Researcher: The target is a helix-turn-helix domain-containing protein from Nitrososphaerota, possibly just one domain of it: MGMLLPSEVESKALLPALRAVIVNLLVKKYELPQRRVAEALGITQPAVSNYLRMVRGKMRFLSENNVVQEVAEEIAKAIVEGEKEERIRGMLQAALVRLRRERVLCIAHKTLEPVLDVDSCHICD

The starting design is a 64-residue minibinder: SNEEEEEEKILAQMDEEELLMFALAFAVYVQDWEKEKGRLPTDEEFKELMKEFLKMYKEEEAQQ

Co-folded model of the target and the binder:
């Protein structure tokens, strides 16, 4: 595990987590074929399958959170209703800002401290 | 102590993607606790929340 910047947590964890919840809604609730989900989100079909595994087993508590569900449902609904890709991308960006500005990144970093080589000087170089 | 070492060992076995997703899921779990209690956890409460969350996380993985 390398250096973790707030932008890396957002790009490497928050965005994939949000995508995973959206994928689960599109496939399970809205019953879209995985190929259509991949196309709508601009990801590969294997990525769709991987996201479904993550939400079902490892990410249940994230997917059951009220705020996460609310933003994911709004985006999933917009996709189903055929909104333009640029609008969907904008909704994703807004959702990430909403999720990030809470204490999520601070708590996530504190959670990772025991397993990361966290040094006050080495990583900041 | 031994419980903290066990937690670190479990977390260290996760790859980068899984570890980041776990940390996010736990962060949300902690925020739900904060909303219910109306305050932030102490350091000891944070450690206890982590222990309980890891147990639930492992149990869910065993189901799938």
């Amino acid at each position: 595990m390398g250096m973790l910047l707030p932008s890396e947590v957002e790009s490497k964890a928050l965005l994939p987590a949000l995508r995973a919840v959206i994928v689960n809604l599109l496939v399970k609730k809205y019953e879209l074929p995985q190929r259509r989900v991949a196309e709508a989100l601009g990801i590969t079909q294997p990525a769709v399958s991987n996201y479904l595994r993550m939400v079902r087993g490892k990410m249940r508590f994230l997917s059951e959170n009220n705020v996460v569900q609310e933003v994911a449902e709004e985006i999933a609904k917009a996709i189903v209703e055929g909104e333009k890709e640029e609008r969907i991308r904008g909704m994703l960006q807004a959702a990430l800002v909403r999720l990030r500005r809470e204490r999520v990144l601070c708590i996530a970093h504190k959670t990772l401290e025991p397993v990361l080589d966290v040094d006050s000087c080495h990583i900041c170089d | 102590s031994n419980e903290e070492e066990e937690e670190e060992k479990i977390l260290a076995q996760m790859d980068e993607e899984e570890l980041l997703m776990f940390a996010l899921a736990f962060a949300v779990y902690v925020q739900d606790w904060e909303k219910e209690k109306g305050r932030l956890p102490t350091d000891e409460e944070f450690k206890e929340l982590m222990k309980e969350f890891l147990k639930m996380y492992k149990e869910e993985e065993a189901q799938q």

What is the site like?

Modeller: It is mostly helical. Hydrophobic target residues such as Phe61, Leu62, Val104, Ile107 and Leu112 lie among charged ones, including Lys12, Lys58 and Arg103. The starting binder has no reliable placement on the target. All structures and binding effects here are predictions, not measurements.

Researcher: What does Glu18Phe, in the binder's second helix, do?

Modeller: The calculation sees little difference. An aromatic ring replaces a negative charge, but neither version settles on the target, so there are no dependable contacts to compare. We keep the starting design.

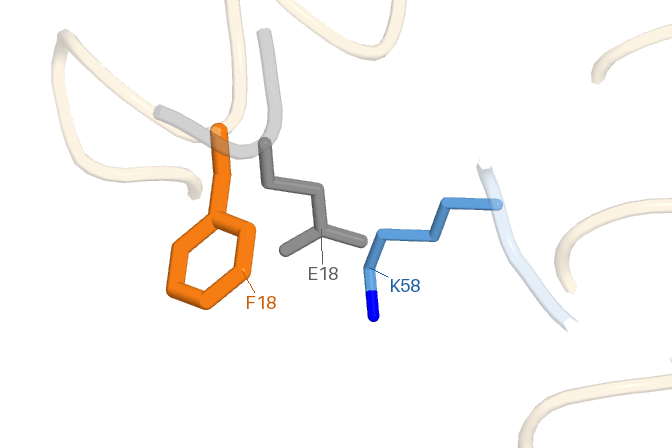
Glu18Phe near target Lys58, with the old side chain in gray, the new one in orange and target residues in blue. Only one of the repeated predictions is pictured each time, with dashes for its possible hydrogen bonds; a bond that most other predictions lack is treated as absent in the text.

Researcher: And Glu16Gln, in the same helix?

Modeller: The result is about level. Glutamine keeps the shape and drops the charge, but the binder's placement remains uncertain, and the mutation is set aside.

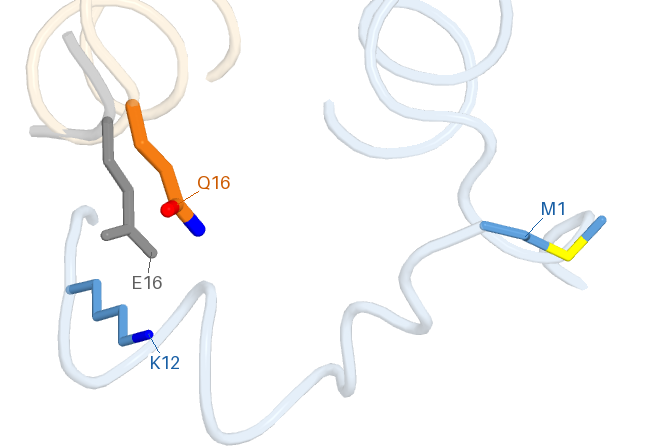
Glu16Gln with target Met1 and Lys12.

Researcher: What about Ala25Gly in the second helix, together with Glu61Trp in the third?

Modeller: The calculation is indifferent to the pair. Glycine tends to loosen a helix and tryptophan offers a broad surface for packing, but no defined complex emerges. Neither is kept.

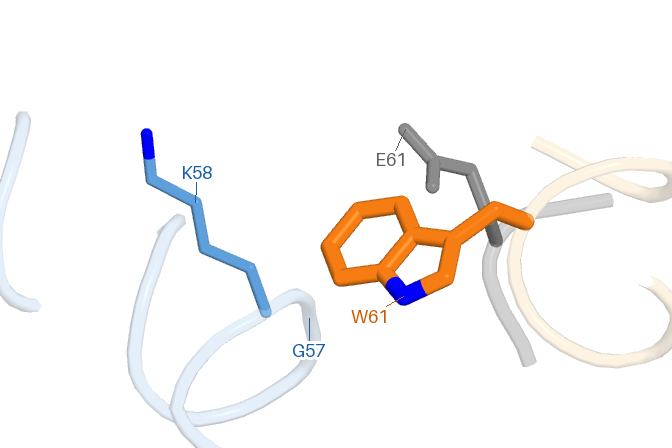
Glu61Trp with target Gly57 and Lys58.

Researcher: How does Leu20Phe, in the second helix, fare?

Modeller: It is favored by the calculation and becomes the best design so far. The binder now takes a defined position, with Phe20 against target Leu4, Val9, Lys12, Ala13, Leu112 and Leu116. The larger, flat ring probably fills this mostly hydrophobic patch well enough to anchor the helix, where leucine could not.

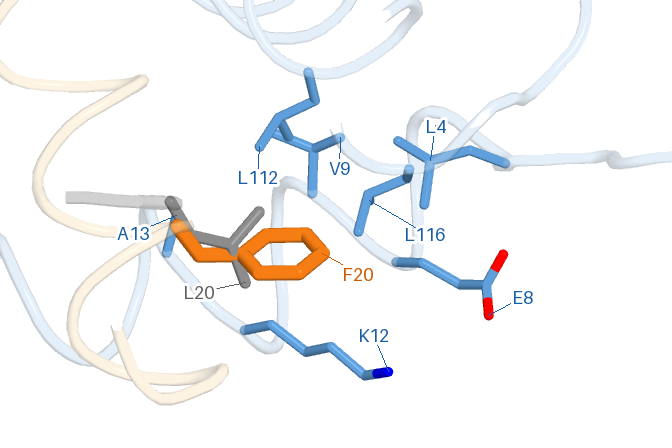
Leu20Phe with target Leu4, Glu8, Val9, Lys12, Ala13, Leu112 and Leu116.

Researcher: Suppose the third helix takes Phe46Asp and Phe53Ile.

Modeller: That combination is disfavored, so both phenylalanines stay. Binder Phe46 rests on target Ile107 and Lys110, and binder Phe53 on target Phe61. With a charge replacing one ring and a smaller branched side chain replacing the other, the placement becomes unreliable again. Lost hydrophobic cover is a plausible cause, though we cannot tell which mutation matters more.

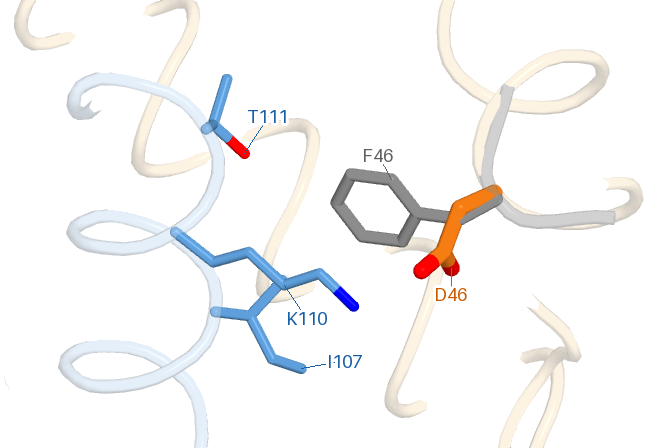
Phe46Asp, overlaid on the earlier design's pose, with target Ile107, Lys110 and Thr111.

Researcher: What happens with Val30Arg, in the second helix?

Modeller: The calculation disfavors it relative to the best design so far. Val30 makes a compact hydrophobic contact with target Ile107, whereas the arginine variant has no clear binding position. A long, positive side chain probably fits poorly there, with target Lys110 nearby. Valine stays.

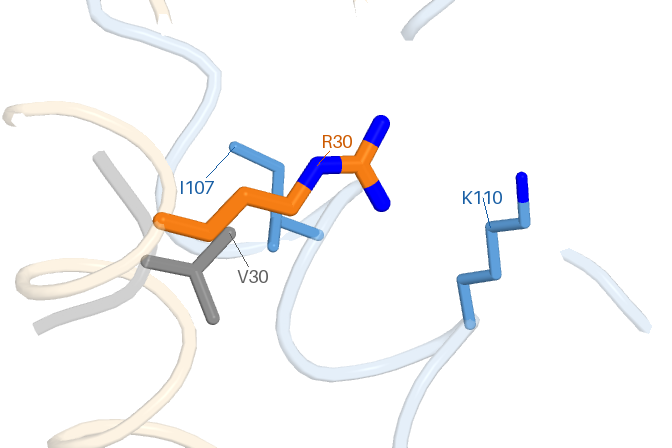
Val30Arg with target Ile107 and Lys110.

Researcher: And Glu34Phe, one turn further along?

Modeller: This is disfavored too, and is dropped. Binder Glu34 forms a salt bridge with target Arg103. Phenylalanine cannot supply that charge pairing, and the modelled complex loses its definition, suggesting that the bridge helps hold this end of the helix.

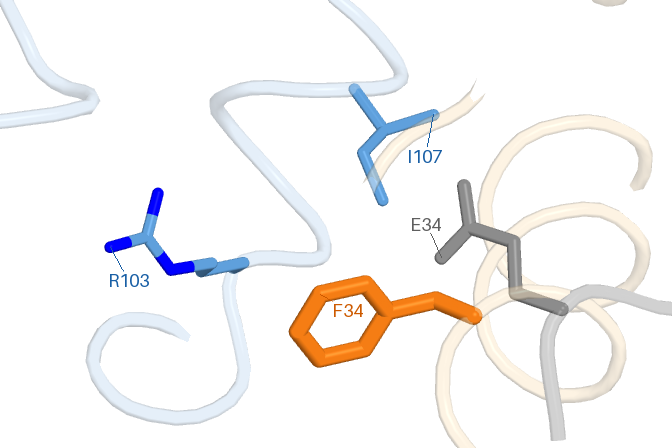
Glu34Phe with target Arg103 and Ile107.

Researcher: What does Val28Phe do in that helix?

Modeller: The calculation favors it, and it joins Phe20 in the best design so far. Valine reaches only target Leu62. Phenylalanine keeps that contact and extends to Asn65, Val68, Leu99 and Val104, apparently filling a largely hydrophobic pocket that valine is too short to occupy.

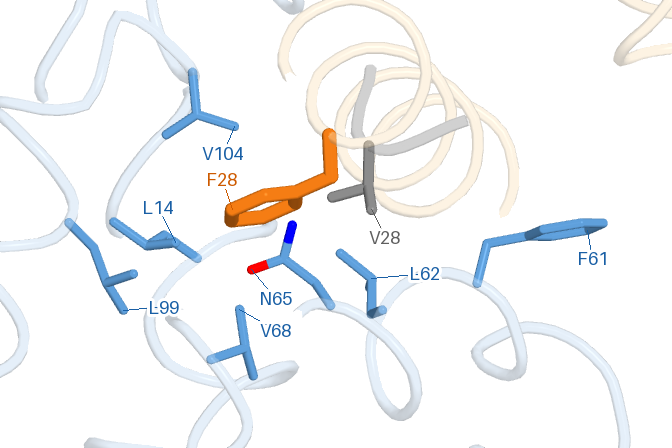
Val28Phe with target Leu14, Phe61, Leu62, Asn65, Val68, Leu99 and Val104.

Researcher: How about Ala25Leu, with Leu40Arg in the loop after the second helix?

Modeller: Together they are favored, and both are carried forward. Ala25 touches target Leu62, while Leu25 also reaches Lys58 and Phe61. Arg40 lies against target Arg103 as leucine does, although it brings like charges together. Elsewhere, binder Glu17 gains target Met54 and binder Met50 gains Thr111, while binder Glu18 and Met21 lose contacts. Leucine's wider packing is a plausible benefit, but neither mutation is seen alone.

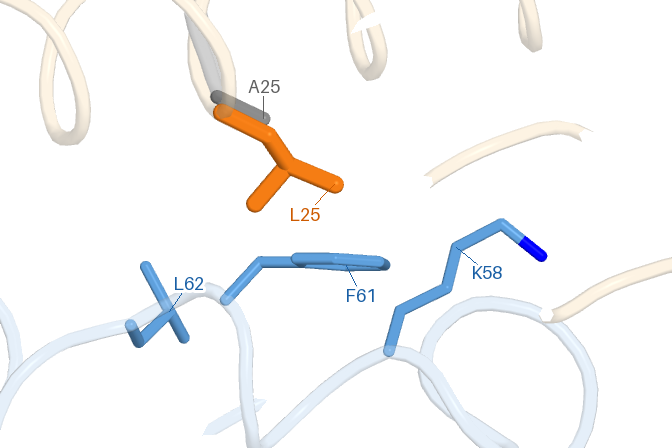
Ala25Leu with target Lys58, Phe61 and Leu62.

Researcher: Does Met50Lys, in the third helix, change anything?

Modeller: Hardly, by the calculation, so methionine stays. Met50 sits against target Thr111, whereas lysine only grazes Thr111 and Pro114. That methionine contact seems to contribute little.

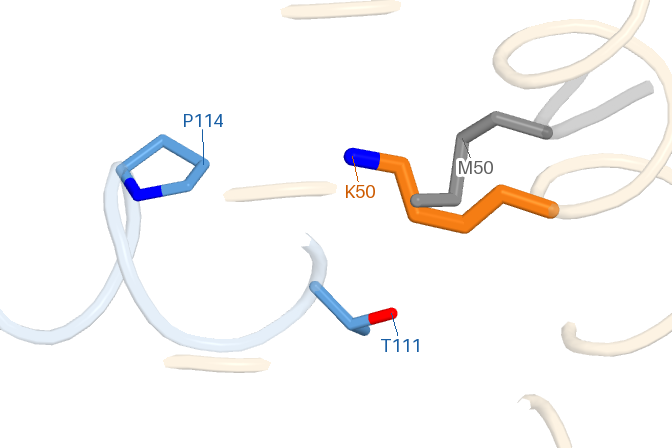
Met50Lys with target Thr111 and Pro114.

Researcher: What about Ala27Glu in the second helix and Glu60Ile in the third?

Modeller: The pair is strongly disfavored and is discarded. Ala27 nestles against target Val104, Ile107 and Ala108. Glutamate instead touches Leu105 and Ile107 and hydrogen-bonds to the backbone of Ile107 and Ala108, but those bonds may not repay crowding a charge into a tight hydrophobic spot. Ile60 keeps contact with target Gly57 and Phe61 and adds Lys58, yet loses the salt bridge to target Arg60. Either mutation, or both, could be responsible.

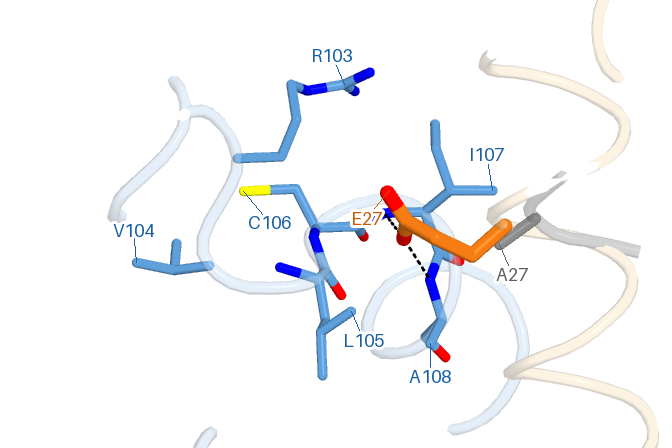
Ala27Glu with target Arg103, Val104, Leu105, Cys106, Ile107 and Ala108.

Researcher: And Ala23Leu with Phe28Trp, both in the second helix?

Modeller: The calculation disfavors these by a wide margin, so neither is kept. Leu23 retains alanine's contacts with target Thr111 and Leu112 but loses Ala108. Trp28 keeps Val68 and touches Leu14, Leu62 and Asn65, but loses Val104. Binder Leu19 also parts from target Val115 and Leu116, and binder Phe20 from Ala13. The added bulk may shift the helix out of its seat, though the blame cannot be divided.

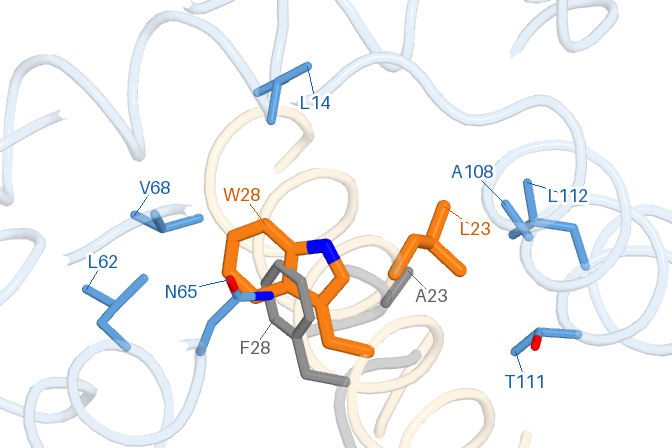
Phe28Trp and Ala23Leu with target Leu14, Leu62, Asn65, Val68, Ala108, Thr111 and Leu112.

Researcher: What comes of Asp32Asn, also in that helix?

Modeller: It is neither favored nor disfavored, and aspartate stays. Asp32 has no persistent target contact at this stage, and asparagine merely brushes target Glu64. Removing the charge appears to matter little here.

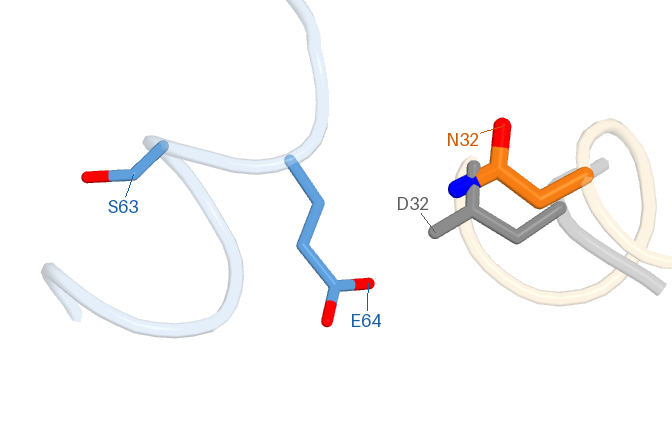
Asp32Asn with target Ser63 and Glu64.

Researcher: How does Met21Pro, earlier in the helix, turn out?

Modeller: It is disfavored by the calculation, so Met21 remains. Methionine lies against target Ala17 and Met54, while proline only skims Lys12 and Ala13. Proline also lacks the backbone NH needed for helical hydrogen bonding. Some distortion would fit the other losses: binder Glu17, Leu19 and Leu25 leave target Met54, Leu116 and Phe61, respectively.

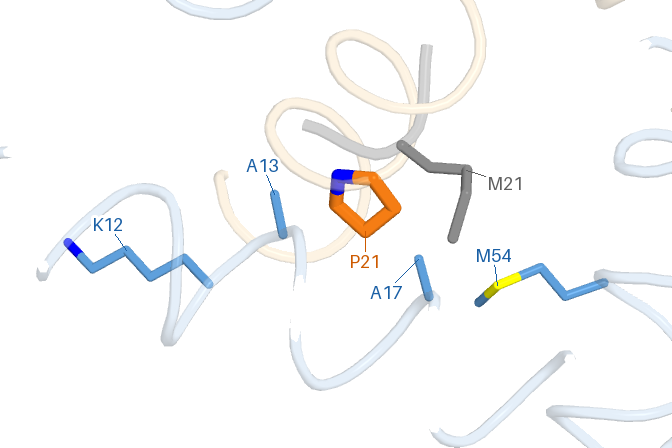
Met21Pro with target Lys12, Ala13, Ala17 and Met54.

Researcher: And Glu48Lys, in the third helix?

Modeller: The prediction is essentially unchanged. Neither side chain keeps in contact with the target, which probably explains why reversing the charge does so little. Glutamate stays.

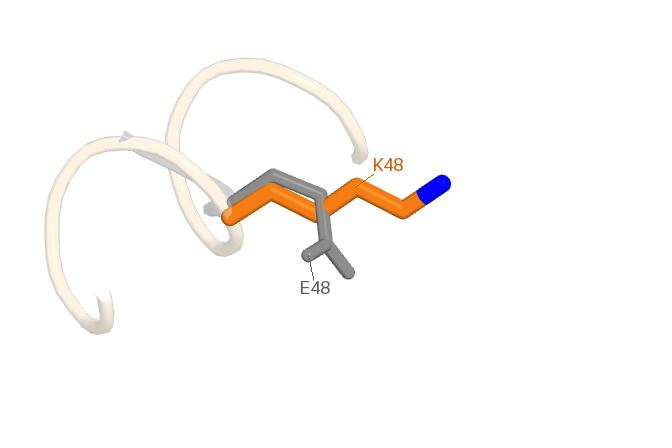
Glu48Lys, with no target residue close enough to be drawn.

Researcher: What does Leu24Ala do, in the second helix?

Modeller: This step is favored over the best design so far, and is kept. Leu24 touches target Ala13, Leu14 and Val104, while alanine retains only Ala13. However, binder Met21 gains target Pro16, Ala20 and Tyr51, even as binder Phe20 loses Val9, Ala23 loses Ala108 and Leu25 loses Phe61. The smaller side chain may let the helix settle more comfortably, though the contacts alone do not establish why.

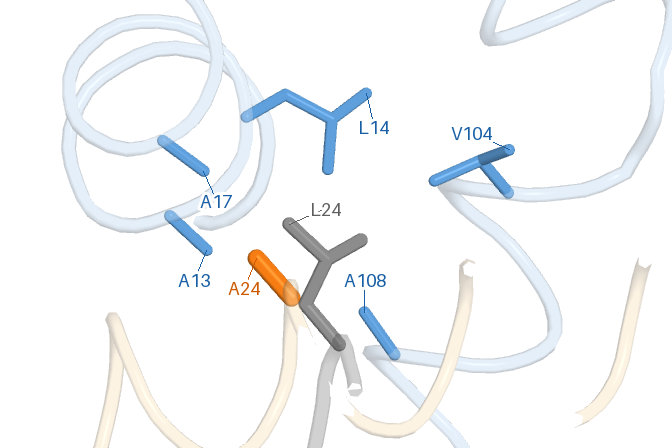
Leu24Ala with target Ala13, Leu14, Ala17, Val104 and Ala108.

Researcher: Which design is best overall?

Modeller: The one carrying Leu20Phe, Leu24Ala, Ala25Leu, Val28Phe and Leu40Arg: SNEEEEEEKILAQMDEEELFMFAALFAFYVQDWEKEKGRRPTDEEFKELMKEFLKMYKEEEAQQ

The calculation favors it far above the start and predicts its interface with confidence.

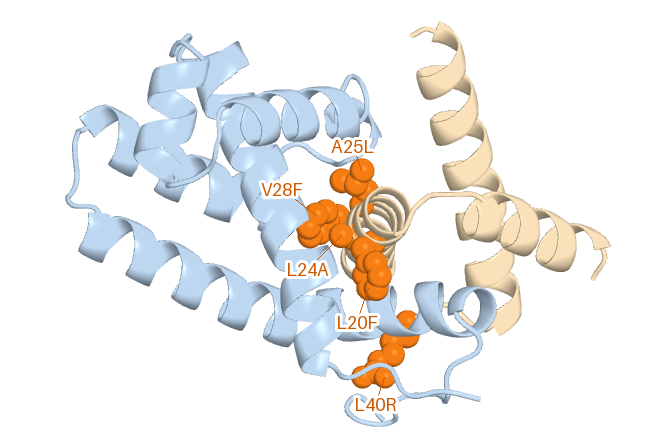
The final complex, with the target in pale blue, the binder in pale orange and side chains that differ from the start as orange spheres.

Researcher: So what does this target want from a binder?

Modeller: The predictions favor a helix with two aromatic anchors: binder Phe20 against target Leu4, Lys12, Ala13 and Leu112, and binder Phe28 among Ala17, Leu62, Val68, Leu99 and Val104. Between them, they favor alanine over leucine at 24, and a flexible hydrophobic methionine over proline at 21. Alanine also seems to suit the close fit at 23 and 27, though the evidence comes from paired mutations, as it does for Leu25 and Arg40.

Around that core, binder Val30 covers target Ile107, while binder Phe46 and Phe53 rest on Lys110 and Phe61. Acidic side chains meet the positive rim: binder Glu34 pairs with target Arg103, and Glu16, Asp43, Glu60 and Glu61 with Lys12, Lys110, Arg60 and Lys58, respectively. Of these bridges, only Glu34's has support from a single mutation in a docked design.

The predictions argue against arginine at 30, proline at 21 and giving up the acid at 34. More tentatively, they discourage adding bulk at 23, going beyond phenylalanine at 28, burying a charge at 27, and removing the rings at 46 and 53 or the acid at 60.